# Nanobody mutations against a HicA family toxin

The target is a type II toxin-antitoxin system HicA family toxin from Gammaproteobacteria.

Target sequence: MGFGRHRPLTYKEVTGVLRKLGFAFRNQEGSHEQWVNPGPPFRKVTVDKPKAPFHGDLIKWMSLQAGVTKKQFYKLLD

Starting nanobody, numbered sequentially along the chain: QLQLVESGGGLVQAGGSLRLSCTASGRTYDMGWFRQGPGKEREFVALISKNGRQTYYADSVKGRFTISRDNAKNTLYLQMNSLKSEDTAVYYCAADEYPDYYQEPFKYWGKGTRVTVSS

Modelled complex:
Amino acid sequence: MGFGRHRPLTYKEVTGVLRKLGFAFRNQEGSHEQWVNPGPPFRKVTVDKPKAPFHGDLIKWMSLQAGVTKKQFYKLLD
Amino acid sequence: QLQLVESGGGLVQAGGSLRLSCTASGRTYDMGWFRQGPGKEREFVALISKNGRQTYYADSVKGRFTISRDNAKNTLYLQMNSLKSEDTAVYYCAADEYPDYYQEPFKYWGKGTRVTVSS
């Protein structure tokens, strides 16, 4: 039973993990921040700051965009 | 289905300039240029936000290339100056249609336009 019910994450926690994965803030349009790892492979993660704290579905999508599993994403919080 | 069509590629001498265009068939969000040189993986060149105010460049092209867009014409541009032989590649336009909450950013890609820089 791997529900993966993980606690919501703050903006600081999410962007901290993204930095550990080699992403940096590059663009913003409205509330949507675009965090980029130029690669290879090129990857871009959309972070919508007002939706913090981010719940599991959003963390799943951000993890996929970052090229990692949700489990790997949470492991990097330490 | 969003379609992207690049144009403006060609043969140019080192030190020369080219301007690439990419016309989109509908609305776009972020857009970018990528390139693939002979025997190389596709690499990032430049990124521009929807409103055109925020840009980001690969280190290899900073100061020589300028990305811009004209949203009224649904067109993305890449002005390439001081071209070098290492800029030889097929250049690809890429775009998102919305703010990206799905798995793959830059879902839509053009077929590319070839740039050859001779010495």
């Amino acid at each position: 039973m791997g529900f993966g019910r993980h606690r919501p994450l703050t903006y600081k926690e999410v962007t901290g993990v993204l930095r550990k994965l080699g992403f940096a803030f590059r663009n913003q349009e409205g509330s949507h921040e675009q965090w980029v790892n130029p690669g290879p492979p090129f990857r871009k993660v959309t972070v919508d700051k007002p939706k913090a704290p981010f719940h599991g579905d959003l963390i799943k999508w951000m993890s996929l965009q970052a090229g990692v599993t949700k489990k790997q994403f949470y492991k990097l919080l330490d | 289905q969003l379609q992207l069509v690049e144009s403006g590629g060609g043969l140019v001498q080192a030190g020369g300039s080219l301007r690439l265009s990419c016309t989109a068939s509908g609305r776009t969000y972020d857009m970018g240029w990528f390139r693939q040189g002979p025997g190389k993986e596709r690499e990032f060149v430049a990124l521009i936000s929807k409103n055109g105010r925020q840009t980001y460049y690969a280190d290899s092209v900073k100061g020589r290339f300028t990305i811009s867009r004209d949203n009224a014409k649904n067109t993305l541009y890449l002005q390439m100056n001081s071209l070098k032989s290492e800029d030889t590649a097929v250049y690809y336009c890429a775009a998102d249609e919305y703010p990206d909450y799905y798995q793959e950013p830059f879902k839509y890609w053009g077929k590319g336009t070839r740039v050859t820089v001779s010495s």

All structures here are computed, so every effect on binding is a prediction rather than a measurement.

## Candidate 1

What happens when the binder's aspartate 100 becomes asparagine, D100N?

Predicted affinity increases, and the mutation is kept. D100 only grazes target T46, whereas N100 makes a backbone hydrogen bond to Q65 on a target helix. Removing the charge at nearly constant size may let the loop settle closer.

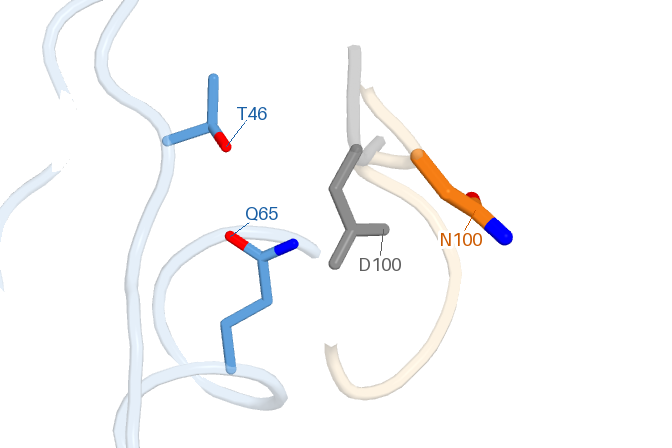
D100N near target T46 and Q65, with the old side chain gray, the new one orange and target residues blue. Here and below, any dashes link polar atoms that lie close in one sampled model; the description keeps to bonds found in a majority of the models.

## Candidate 2

How does removing a side chain through D96G affect the binder?

Predicted affinity decreases sharply, so D96 stays. In the parent sequence it forms a salt bridge with target K44. Glycine cannot pair with that charge, which may be why no reliable binding pose emerges.

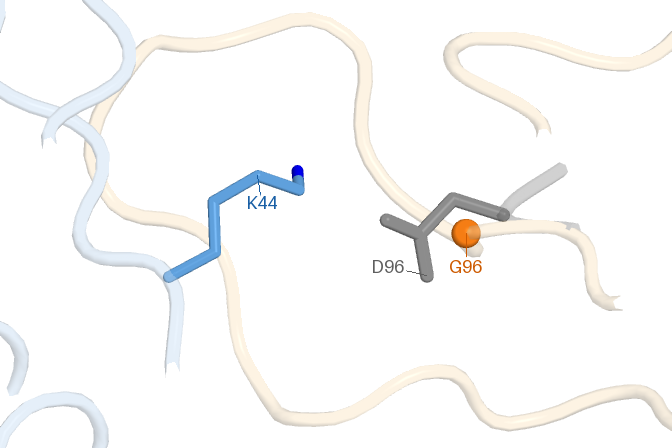
D96G laid onto the parent's pose, with target K44.

## Candidate 3

What does proline do in the mutation Q103P?

It gives a better predicted binder, which becomes the parent sequence. Q103 makes a backbone hydrogen bond to target Q65. P103 instead rests against target L64, while binder Y102 takes over the bond to Q65.

Binder N100 also gains a hydrogen bond to target T46, and binder P105 meets target F42. The losses include the salt bridge from binder D30 to target K44. Proline restricts the backbone and may favor a loop shape that fits this surface.

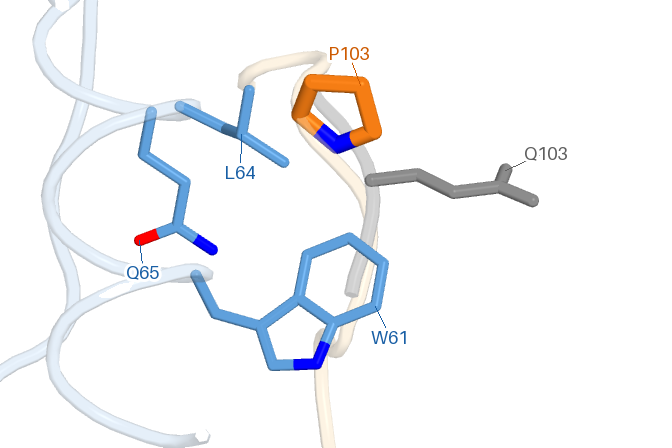
Q103P beside target W61, L64 and Q65.

## Candidate 4

What follows from trading proline for glycine in P105G?

The candidate is a much poorer predicted binder and is dropped. Glycine preserves P105's backbone hydrogen bond to target K44 but loses its packing against target F42 and K44. The hydrogen bond alone appears insufficient.

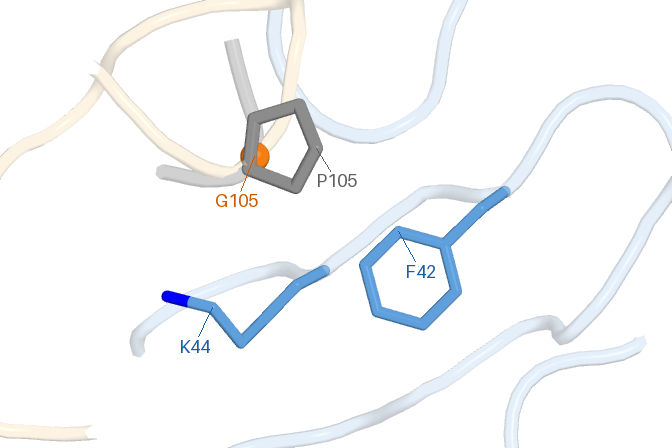
P105G with target F42 and K44.

## Candidate 5

How does a small polar side chain fare in D96S?

Predicted affinity decreases steeply, and the parent sequence stands. The candidate cannot be placed confidently on the target. Serine can hydrogen bond but, like glycine, cannot form the salt bridge to target K44, suggesting that the charge matters.

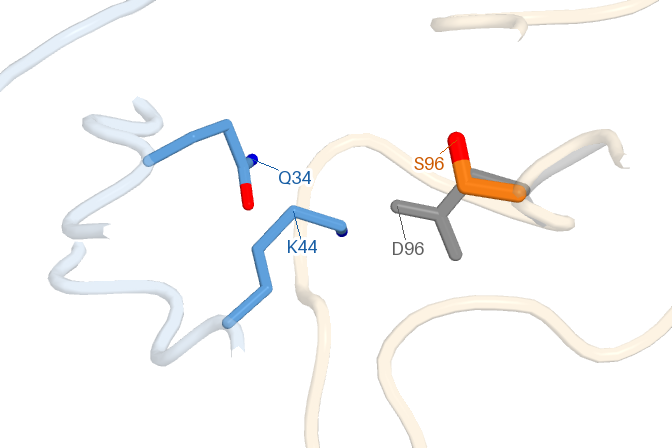
D96S superimposed on the parent's pose, with target Q34 and K44.

## Candidate 6

What comes of introducing an aromatic ring with P103F?

A far poorer predicted binder results, so P103 remains. Proline's contact with target L64 disappears, and phenylalanine finds no steady partner. Binder N100 also loses its hydrogen bond to target T46, hinting that the loop shifts.

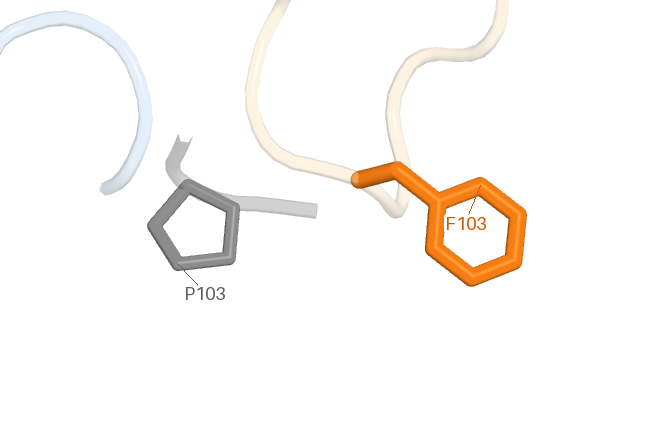
P103F with the parent binder laid onto the new pose and no target residue close enough to draw.

## Candidate 7

How does leucine compare at the same position, in P103L?

Predicted affinity decreases, though less severely, and leucine is not kept. It touches target L64 as proline does, but other contacts rearrange: binder Y56 gains a hydrogen bond to target R26, while binder Q54 and N100 lose theirs to target Q28 and T46. Proline's advantage may lie in backbone shape as well as nonpolar contact.

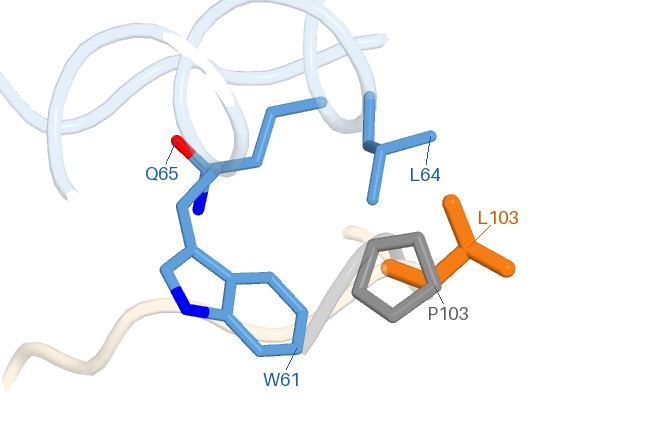
P103L near target W61, L64 and Q65.

## Candidate 8

What is the effect of replacing phenylalanine with threonine, F106T?

There is a large decrease in predicted affinity, and the mutation is discarded. F106 lies against target F42 and K44, whereas the threonine candidate has no dependable pose. A small polar side chain probably cannot cover this patch.

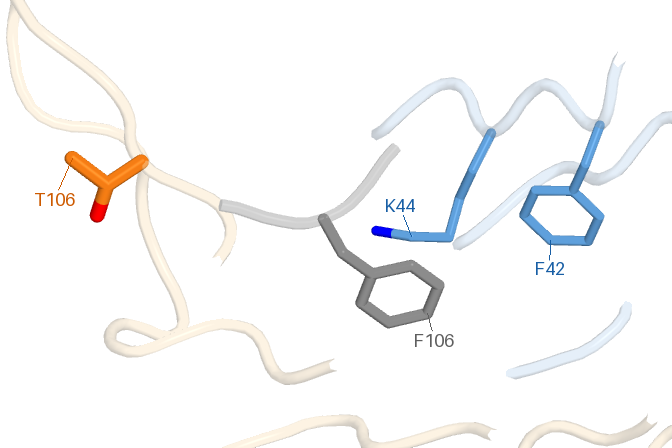
F106T placed on the parent's pose, with target F42 and K44.

## Candidate 9

Where does exchanging lysine for histidine, K50H, leave the binder?

It is a much poorer predicted binder, so K50 stays. Lysine lies along target E29, which histidine scarcely reaches. Shorter and mostly neutral, histidine is presumably a weaker partner for this acidic loop residue.

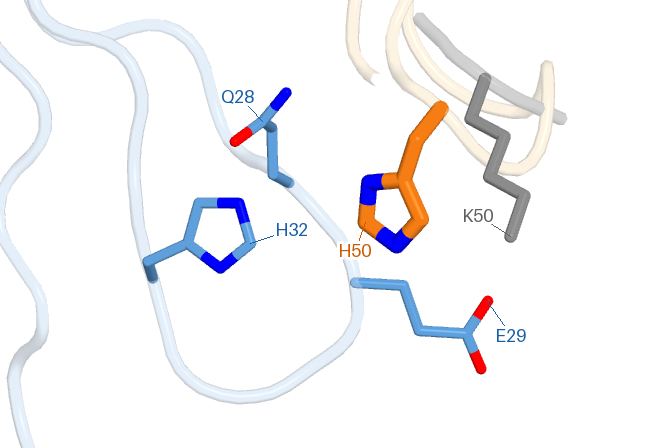
K50H beside target Q28, E29 and H32.

## Candidate 10

How does the binder respond to glutamine in P105Q?

Its predicted affinity decreases greatly, and P105 is retained. Proline fits against target F42 and K44, but no trustworthy pose is found with glutamine. A long polar side chain may be hard to accommodate here.

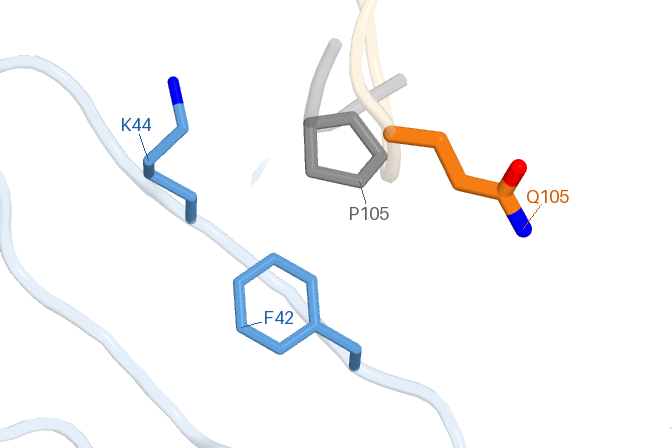
P105Q with target F42 and K44.

## Candidate 11

What happens when an acidic residue turns nonpolar in D30L?

Predicted affinity increases, and L30 joins the parent sequence. D30, no longer paired with target K44, sits near the like charge of target E29. Leucine instead nestles against target N27 and K44. Relief of repulsion and added packing plausibly outweigh the losses, which include contacts from binder L47 and Q54 to target N27.

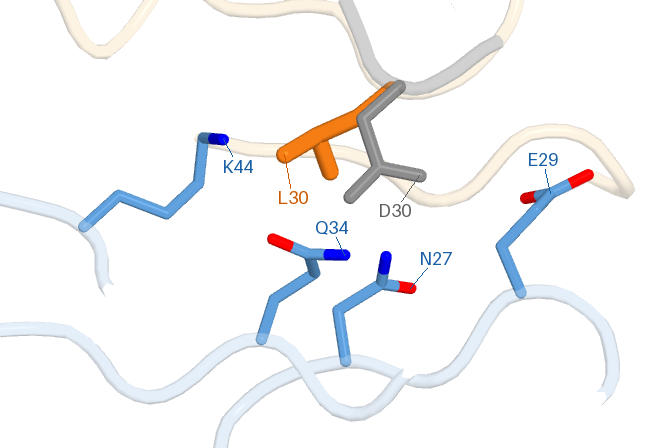
D30L among target N27, E29, Q34 and K44.

## Candidate 12

What does a short, branched side chain do in P105T?

Predicted affinity is about the same, and the parent sequence keeps proline. Threonine stops packing against target K44 but preserves the backbone hydrogen bond to it and the contact with target F42. Binder Y29 also gains a hydrogen bond to target Q34. Alongside glycine and glutamine, this suggests that position 105 needs a compact side chain that reaches F42.

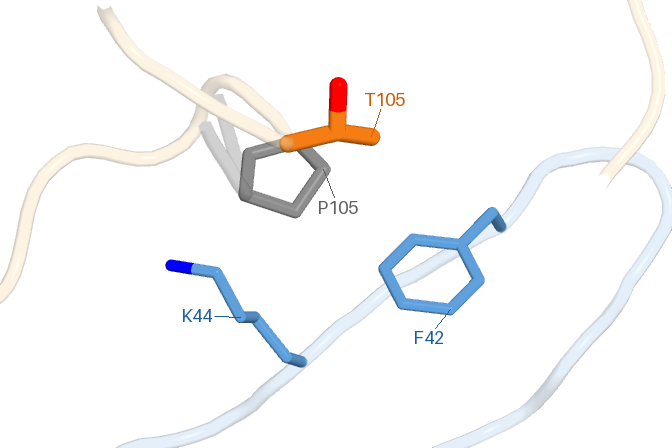
P105T next to target F42 and K44.

## Candidate 13

How does shortening a polar side chain with Q54S turn out?

It leaves predicted affinity essentially unchanged and is not carried forward. Q54 hydrogen bonds to the target backbone at Q28, and serine does so at R26. One bond to this strand seems to substitute for the other.

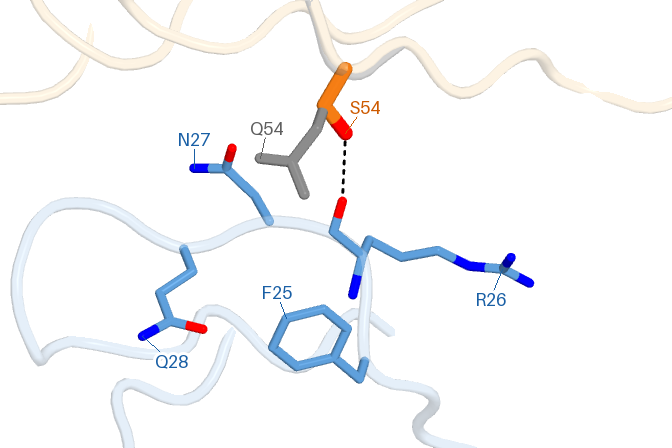
Q54S along target F25, R26, N27 and Q28.

## Candidate 14

What follows from enlarging an aromatic side chain through Y101W?

The candidate is a poorer predicted binder, so Y101 remains. Tyrosine sits against target T46, while tryptophan only brushes target W61. Binder P99 loses contact with target H32, and binder N100 loses a backbone hydrogen bond to target T46. The larger ring may displace its neighbors.

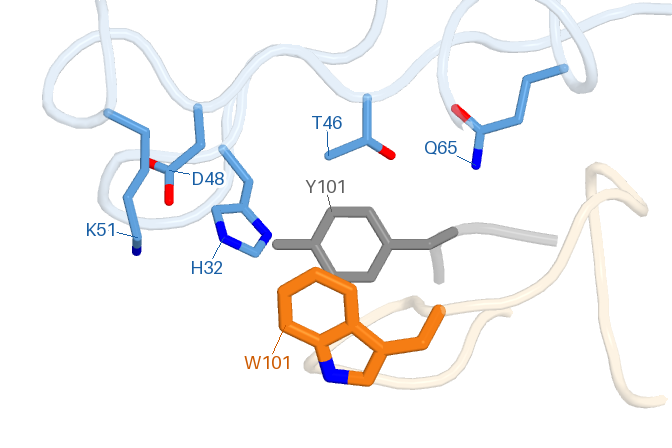
Y101W with target H32, T46, D48, K51 and Q65.

## Candidate 15

What does adding a hydroxyl group, F106Y, do?

Predicted affinity decreases sharply, and F106 stays. Both rings contact target F42, and the small shifts elsewhere do not explain so large an effect. Burying the hydroxyl without a partner is one possible cost.

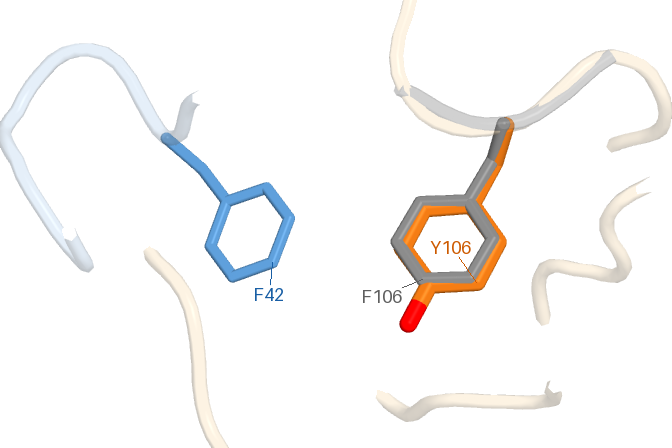
F106Y beside target F42.

## Candidate 16

How does histidine compare with proline in P99H?

Predicted affinity holds roughly level, and the parent sequence is unchanged. Either residue leans on target H32, and binder K50 trades packing against target E29 for a backbone hydrogen bond. Proline does not appear essential here.

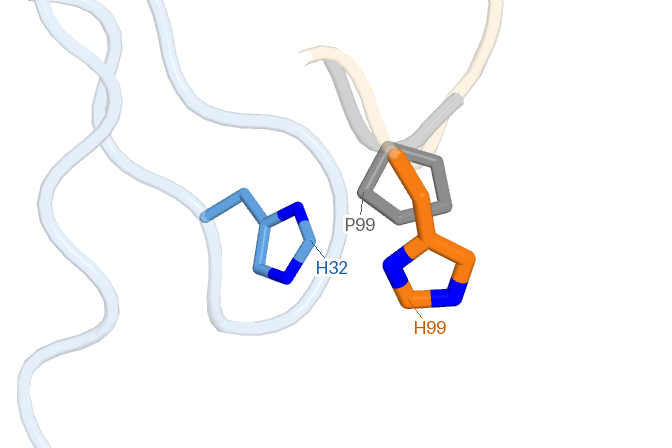
P99H next to target H32.

## What the target wants from a binder

The best design carries D30L, D100N and Q103P and is a far better predicted binder than the starting nanobody.

Its sequence: QLQLVESGGGLVQAGGSLRLSCTASGRTYLMGWFRQGPGKEREFVALISKNGRQTYYADSVKGRFTISRDNAKNTLYLQMNSLKSEDTAVYYCAADEYPNYYPEPFKYWGKGTRVTVSS

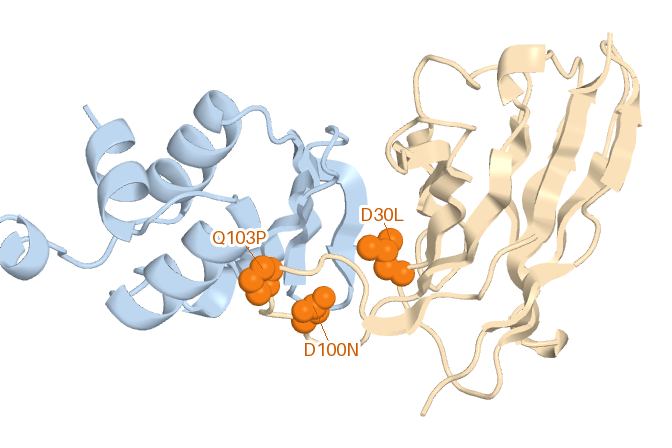
The whole final complex, with the target pale blue, the binder pale orange and side chains that differ from the start as orange spheres.

Around target K44 and F42, the predictions favor a binder with a negative charge at 96, phenylalanine at 106 and a compact proline or threonine at 105. Near target E29, they favor lysine at binder position 50 and nonpolar leucine at 30. Toward target T46 and Q65, they favor neutral N100 and aromatic Y101 in the binder. Proline is preferred at 103, probably for loop shape, since its contact with target L64 is not evident in the final model. Binder positions 54 and 99 tolerate the alternatives tried.

The predictions argue against removing the charge at 96, placing aspartate at 30 or 100, and using histidine at 50. They also disfavor glycine or glutamine at 105, bulkier residues at 101 or 103, and threonine or tyrosine at 106.